# Side-chain swaps in a minibinder against a Vibrio AbiGi family antitoxin

Target, an abortive infection system antitoxin of the AbiGi family from Vibrio (possibly a single domain): MSPKSHTLFHFTRDMEVVKFILKGGFWPRYCVEDIHWMDNKINRKVALPMVCFCDIPLSRIGEHVKFYGEFGLGMSREWAERNGLNPIMYLLPNSKLASAMKAVDLNVEKLDDESALKEMEYVLSYCKPVVGEMTINGRVETKEFFQESEWRFIPVNHNIESYLIEFEYEDARKLEEENQKTKEFTSLTLEPNDVKYIFVKKDSDIPEMIKFIQSEMDDFVSSDIKVLMSRVISLESISNDM

Starting minibinder, 65 residues: MKKIPNYGFASNEKIRAAAARRIALLRARRDEISEEDYERQLARYEDAYELTGGDLDELYEELDQ

A model of the two together, with the target as the first chain:
Amino acid sequence: MSPKSHTLFHFTRDMEVVKFILKGGFWPRYCVEDIHWMDNKINRKVALPMVCFCDIPLSRIGEHVKFYGEFGLGMSREWAERNGLNPIMYLLPNSKLASAMKAVDLNVEKLDDESALKEMEYVLSYCKPVVGEMTINGRVETKEFFQESEWRFIPVNHNIESYLIEFEYEDARKLEEENQKTKEFTSLTLEPNDVKYIFVKKDSDIPEMIKFIQSEMDDFVSSDIKVLMSRVISLESISNDM
Amino acid sequence: MKKIPNYGFASNEKIRAAAARRIALLRARRDEISEEDYERQLARYEDAYELTGGDLDELYEELDQ
């Protein structure tokens, strides 16, 4: 019997992002998602406020960091559940399940009921096709999204837009305004005991991260901070043992 | 008939309002943009505005006030 993962991972390309998260929590920024599979006649893509995580075993993170970055956090499952994170519902394109979802969405749209529309939009924000395309470093690649075992935090708050269309997110000023609202109203907080791993790229990055924790997180209980510092590990160290 | 049904995300009202905002912003920057780029972007926004039930003559009257 293989053990289940008890950790959700969030990777980024920049150590400064990890420091930002450790100090102030995850910022749900508007992320562009391809909704082509929904047959939307006007929008191929929308931007959703979210923080994304993956539920994969630590032994399999090598391919994942290639796409998302070599710095990151491993968060506890208990923290995720407490904060209402949910796994993605993966749909096989052209399946009965996908067509049923579209049929339900169409019927909800015919209702002149803002609450029903918002609930349907929330459900759809947790849907992804089993396979699709994404852009990595300027190149389009086909990817099996199902193998990432994605979990999302999608904030719900009356002070933020629940999504942005292309005309909105291509407007850099509008996008920045809306991102600042999600930071102000919907940041996803954490405490030292919620963090199971802090990833840095190289062993030489470890002292900088430790110094940051000691100097900028000293408002927490000292024993918790000592444990948090013990969670710092380099991907260089891991790849040498894999 | 200028409305089309949407499947998921973006009511006609949201699309129309966003298109109107983009048109206004684009017109304010007309001297900063080549005629070709201006016309291409404008057509895209105007198409979306009309497809979602907007009346371009009314919009331009409002923007010209």

The starting binder met the target with an N-terminal loop and two helices. In the loop, F9 sat among target residues including I35, V46, L124 and Y163. The helices gathered around target F167, and their basic side chains reached an acidic rim formed by target E161, E166, E168, E170 and D171.

All structures and outcomes described here were predicted by computation, and none was measured. Every swap was made in the binder, and each mutant was compared with the baseline, the best design up to that point.

## The helices and the acidic rim

Applied to the starting binder, K14I with R44W was predicted to be highly detrimental to binding. In helix 1, K14 had formed salt bridges with target E161 and E168 and hydrogen bonded to the Y163 backbone. In helix 2, R44 had paired with target E166 and E170 while resting on F167. The mutant could not be placed reliably. Loss of positive charge against the rim was a likely cause, although the swaps were not separated.

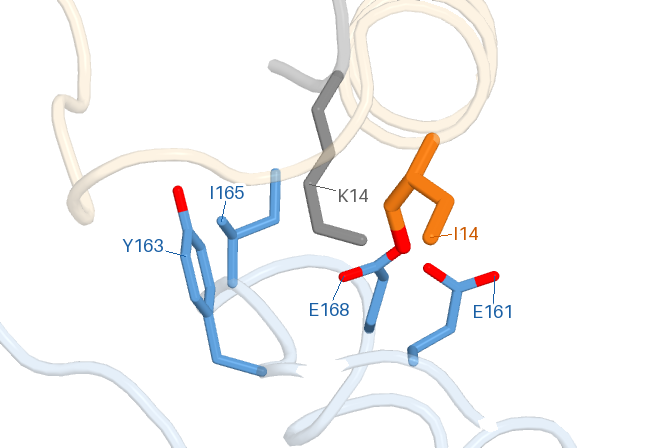
K14I near target E161, Y163, I165 and E168, with the old side chain in gray, the new one in orange and target residues in blue. Each close-up shows one of several predicted models, with close polar atoms joined by dashes; the discussion ignores those that don't recur across predictions.

I4V, A18L, R21I and L25Y together made predicted binding much weaker. Loop residue I4 had touched target I42. Along helix 1, A18 had fitted against target I165, F167 and E168, R21 had paired with D171, and L25 had grazed that same aspartate. No dependable pose emerged, so crowding at position 18 and the lost salt bridge remained only possible explanations.

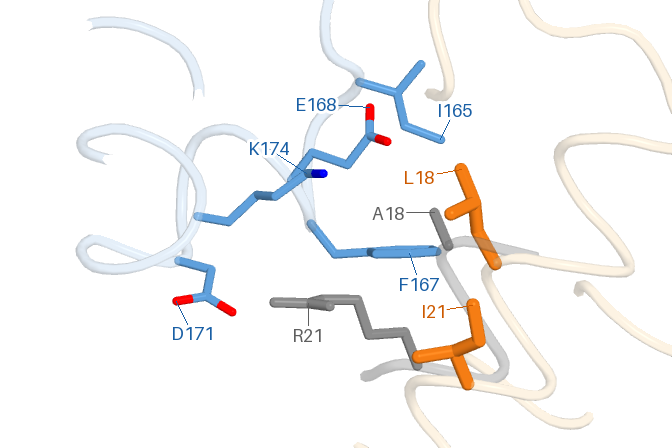
A18L and R21I beside target I165, F167, E168, D171 and K174.

## The N-terminal loop and nearby helical positions

Following N6Y, the target was predicted to be bound about as well as by the baseline. The loop asparagine had only brushed target I42 and E109, whereas tyrosine packed against E109. The added contact brought no evident benefit, and the swap was not kept.

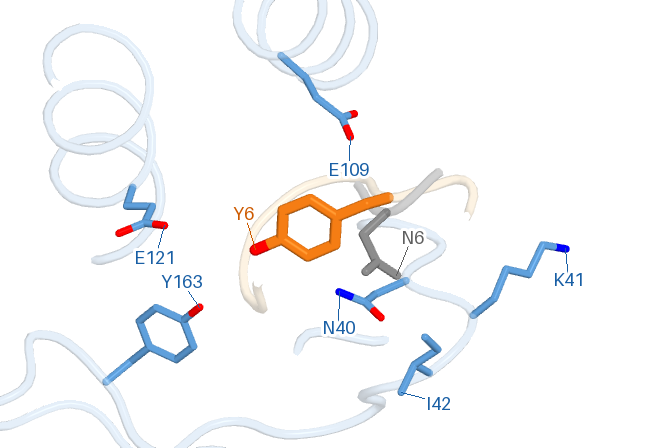
N6Y with target N40, K41, I42, E109, E121 and Y163.

The combination of N6Y, G8Q, F9Y and K14R was predicted to be detrimental, and its pose was uncertain. G8 had made a backbone hydrogen bond to target D105, F9 had occupied a largely hydrophobic pocket, and K14 had engaged target E161 and E168. Since N6Y alone was tolerated, suspicion fell on the rest. Glutamine may have restricted the loop, or the hydroxyl of Y9 may have suited the pocket poorly.

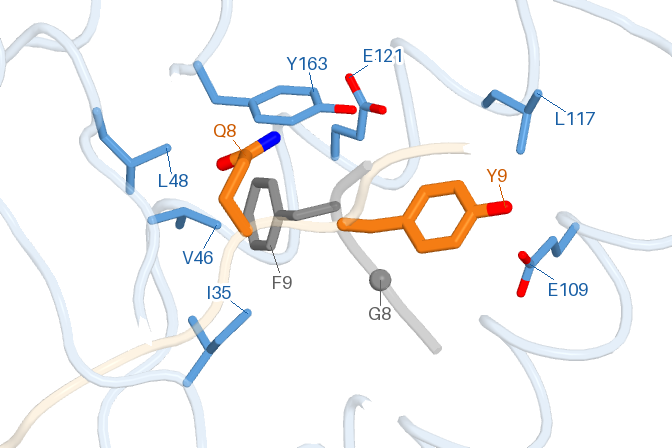
F9Y and G8Q, laid onto the earlier design's pose, with target residues including I35, V46, L48 and Y163.

I15Q made predicted binding weaker. This helix 1 isoleucine had lain against target I42 and I165, and the glutamine mutant had no trustworthy placement. A polar amide was probably a poor partner for those aliphatic side chains. The starting design remained the baseline.

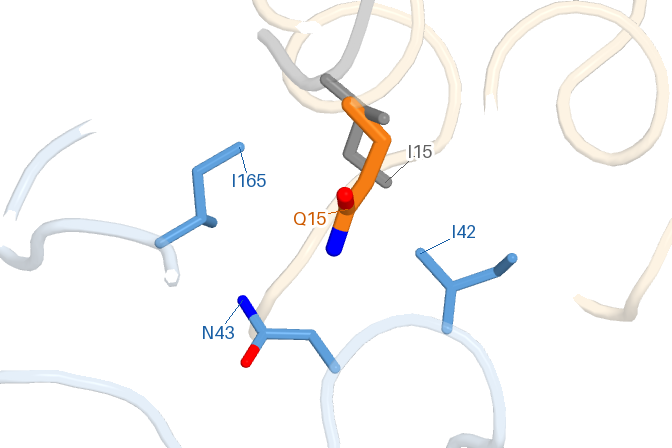
I15Q next to target I42, N43 and I165.

Following S11Y and Y45M, the target was predicted to be bound less well than by the baseline. S11, at the end of the loop, had hydrogen bonded through its backbone to target Y163, and Y45 in helix 2 had packed on target F167. Without a reliable pose, extra bulk in the loop could not be distinguished from loss of the aromatic contact.

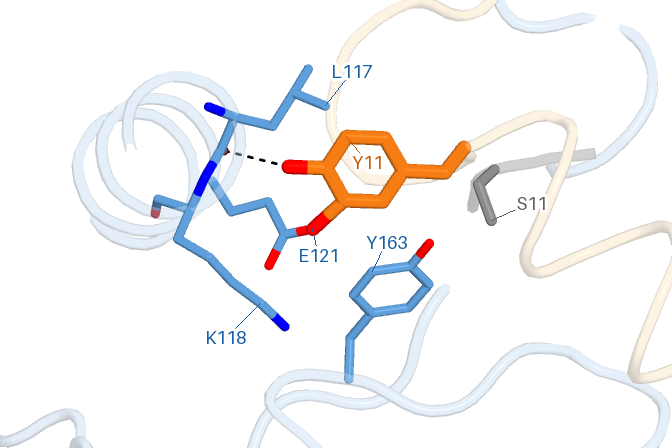
S11Y near target L117, K118, E121 and Y163.

Applied together, N6Y, F9K and A10Y were predicted to be roughly neutral. The pocket contacts of F9, the hold of A10 on target Y163 and the G8 hydrogen bond to target D105 all disappeared. Y6, K9 and Y10 merely skimmed target K41, D112 and E114, respectively. These contacts did not explain why the mutant held level, and it was not carried forward.

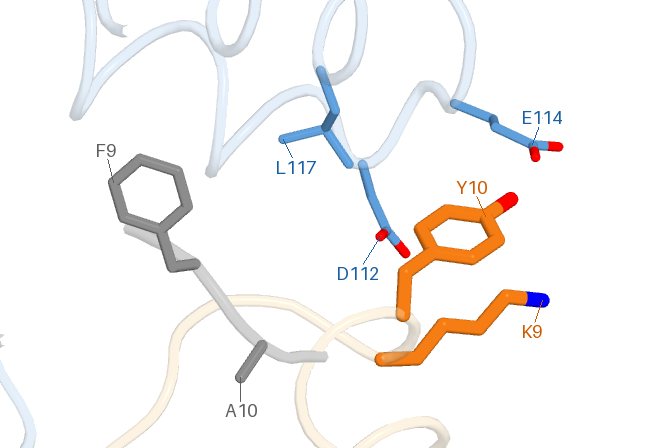
F9K and A10Y with target D112, E114 and L117, the old binder laid onto the new pose.

G8S, F9P, R22Q and R44A made predicted binding far weaker, leaving no credible pose. The swaps removed the loop's glycine and aromatic ring, along with the arginines that had packed on target F167 and paired with the rim (R22 with D171, R44 with E166 and E170). With loop and helices altered at once, no single swap could be blamed.

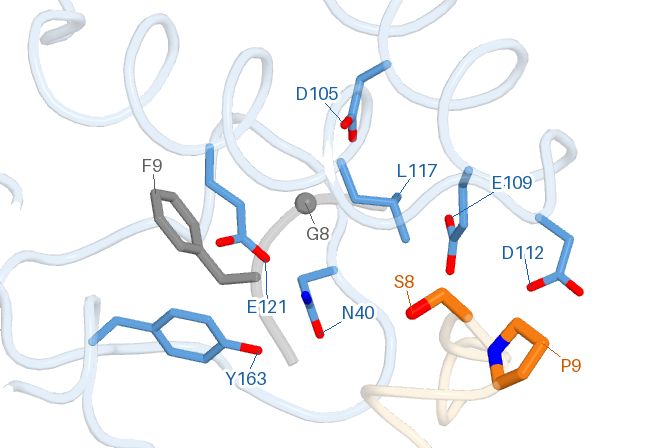
F9P and G8S, laid onto the earlier design's pose, with target residues including N40, D105, E121 and Y163.

## Helix 1 and its surroundings

Following A18I, the target was predicted to be bound worse than by the baseline. The alanine methyl had nestled against target I165, F167 and E168, and the mutant's position was uncertain. The helix probably ran too close to the target here to admit a branched side chain, which was also consistent with the earlier mutant containing A18L.

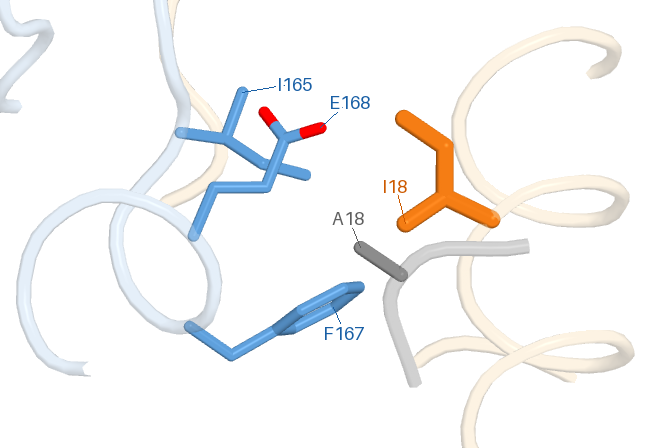
A18I against target I165, F167 and E168.

Applied to this binder, R29Y was predicted to be beneficial. Neither residue at this helix 1 position contacted the target consistently. The differences appeared in the distant loop, where Y7 gained packing on target E109, the F9 backbone hydrogen bonded to target N43 and E121, and G8 lost its bond to D105. The effect appeared indirect, and the contacts did not reveal its mechanism. This mutant became the baseline.

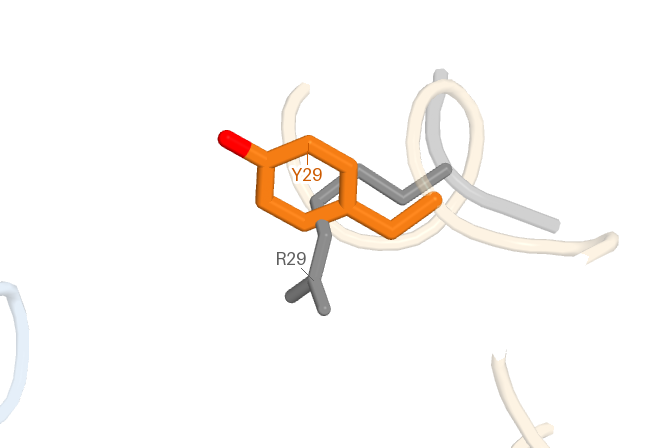
R29Y, with no target residue close enough to be drawn.

L25M left predicted binding essentially unchanged. Leucine had lain at the edge of contact with target D171, and methionine packed against it. A nonpolar chain probably had little to gain beside a carboxylate, and leucine was retained.

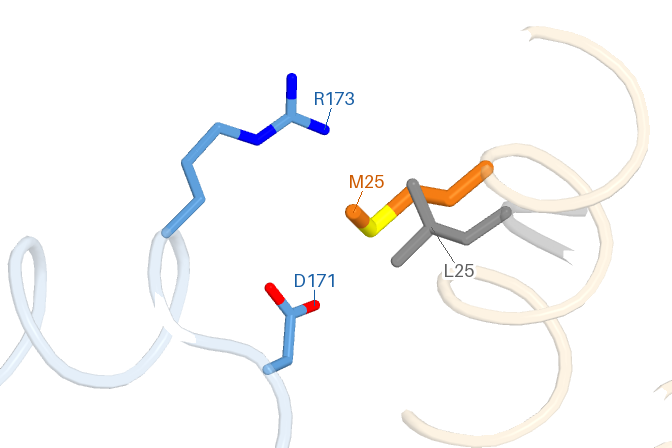
L25M beside target D171 and R173.

Following S11G, the target was predicted to be bound less well than by the baseline. Glycine preserved the backbone hydrogen bond to target Y163, but Y7 lost its packing on target E109, and R22 and Y45 lost their polar contacts with target E170. Greater flexibility at the junction of loop and helix may have been responsible. Serine was kept.

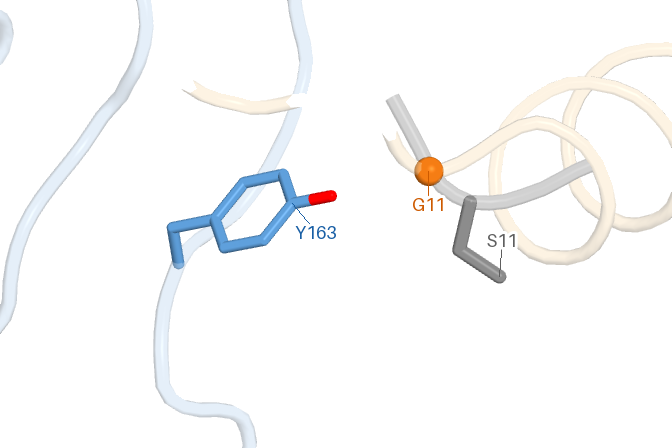
S11G and target Y163.

The pair A17R and T52A was predicted to be beneficial and became the baseline. A17 in helix 1 had made no lasting target contact, whereas arginine reached target E161 and formed a salt bridge. Position 52 in helix 2 had no steady partner before or after. The new charge pair was the likelier contributor, though it was not tested alone. The gain came despite I15 leaving target I165 and R22 and Y45 leaving E170, suggesting that those contacts were dispensable.

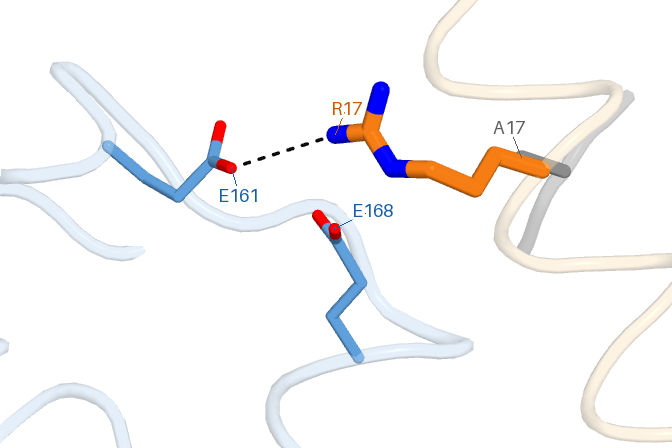
A17R with target E161 and E168.

## The helices around target D171 and K174

Q41R made predicted binding much weaker. The helix 2 glutamine had no regular contact with the target, and the arginine mutant yielded no reliable pose. The contacts therefore offered no explanation, and the swap was set aside.

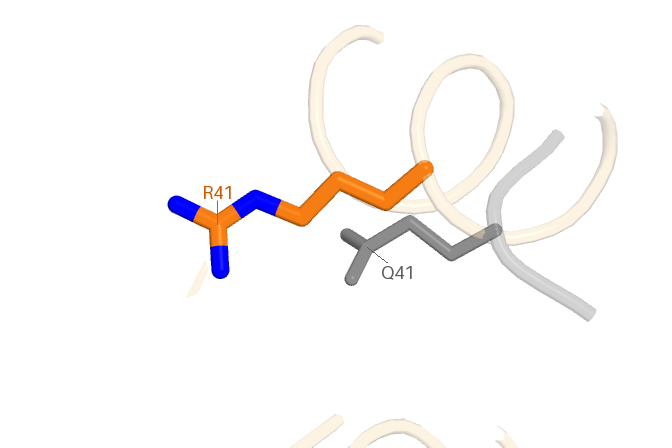
Q41R, with no target residue near enough to be drawn.

Following R22M, Q41R and L51Y, the target was predicted to be bound better than by the baseline, and the mutant took its place. The pose shifted. R22 had packed on target F167 and paired with D171, whereas M22 lay across F167, E168, D171 and K174, and R41 took over the D171 salt bridge. Position 51 remained without a steady partner. In the loop, Y7 moved from target K41 and E109 to F167, F9 gained H36 and E109, and G8 lost a backbone bond to N40.

Q41R thus depended on its context. One possible reading was that removing R22 relieved repulsion between the arginines and freed target D171 for R41, although a role for L51Y could not be excluded.

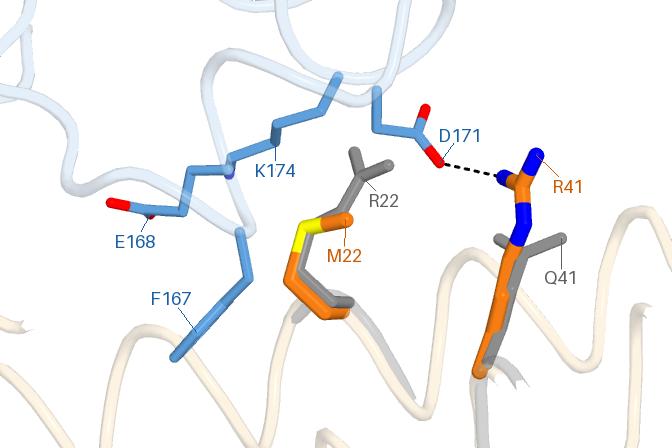
R22M and Q41R with target F167, E168, D171 and K174, the old binder laid onto the new pose.

Applied to this baseline, R21E was predicted to be about neutral. R21 in helix 1 had by then paired with target E161. Glutamate instead formed a salt bridge with target K174, while lying near the like charges of E161, E168 and E178. Attraction and repulsion may have roughly balanced, and the baseline was unchanged.

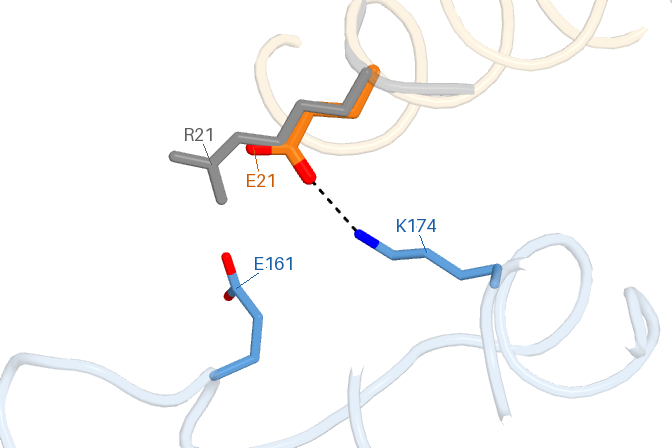
R21E with target E161 and K174.

## The start of helix 1

N12D with K14F made predicted binding far weaker. N12 had hydrogen bonded to and packed on target D112, but aspartate kept no steady contact, plausibly because the carboxylates repelled each other. F14 packed on target Y163 and I165 without the lysine's salt bridges to E161 and E168 or its hydrogen bond to the Y163 backbone. F9 also exchanged target H36 and E109 for V46, and S11 left E114. Either swap could have contributed, but the result echoed the earlier mutant with a hydrophobic residue at position 14.

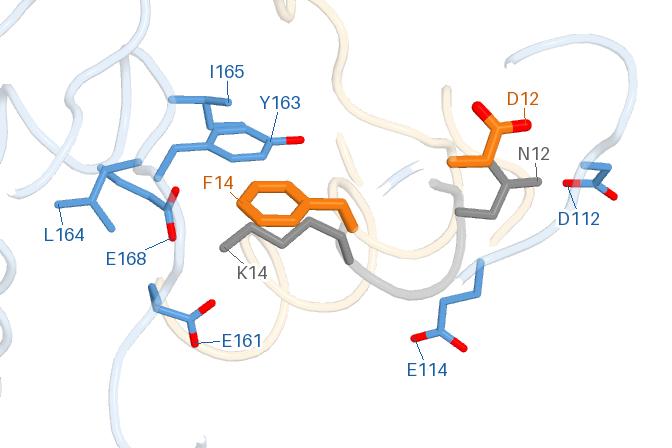
K14F and N12D with target residues including D112, E161, Y163, I165 and E168.

Following P5E, E13K, K14R and R21E, the target was predicted to be bound better than by the baseline. E13 had faced the like charge of target E114, and lysine turned that repulsion into a salt bridge. R14 preserved the lysine's interactions with target E161, Y163 and E168, indicating that arginine could serve here. E21 again traded target E161 for K174 while lying near acidic residues. In the loop, E5 approached the like charge of target E166, where proline had made no steady contact. F9 gained target V46 and L124 and released H36 and E109, and S11 left E114. E13K offered the clearest chemical explanation but was not isolated. All four swaps were kept.

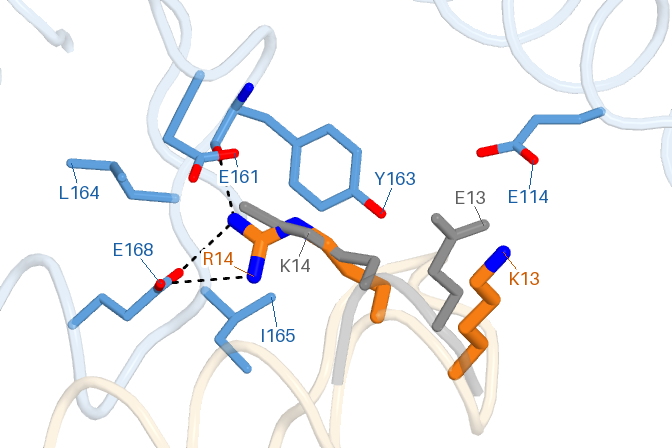
K14R and E13K with target E114, E161, Y163, L164, I165 and E168.

## The resulting interface

The last mutant was the best overall, with a confidently modelled interface and far better predicted binding than the start. It carried P5E, E13K, K14R, A17R, E21 in place of R21, R22M, R29Y, Q41R, L51Y and T52A. In this model, the far end of helix 1 also reached target R173, through packing by Y29 and a salt bridge from E32.

Final binder: MKKIENYGFASNKRIRRAAAEMIALLRAYRDEISEEDYERRLARYEDAYEYAGGDLDELYEELDQ

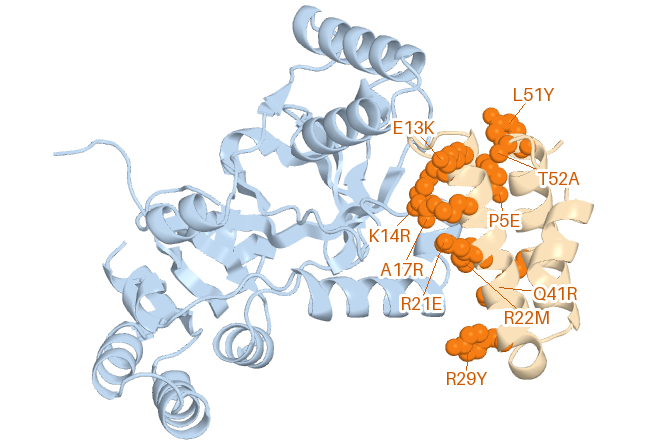
The whole final complex, with the target in pale blue, the binder in pale orange and side chains that differ from the start as orange spheres.

## What the predictions favored against this target

The predictions favored positive side chains facing the target's acidic residues: lysine at binder position 13 for E114, lysine or arginine at 14 for E161 and E168, arginine at 17 for E161, and arginine at 44 for E166 and E170. Arginine at 41 served target D171, but was favored only alongside M22 and Y51.

Within that charged rim, target F167 was covered by binder Y7, A18, M22, R44, Y45 and A48. Position 18 appeared to need a small side chain, position 15 preferred isoleucine to glutamine, and tyrosine was favored over arginine at 29. In the loop, F9 packed among target I35, V46, L124 and Y163, although one mutant lost that ring at no apparent cost.

The predictions argued against bulk at position 18, glycine at 11 and Q41R on its own. Mutants that put a hydrophobic residue at 14, an acid at 12 opposite target D112, or an uncharged residue at 44 also fared badly, though always with other swaps present. Added packing against target carboxylates from positions 6 and 25 brought no predicted gain.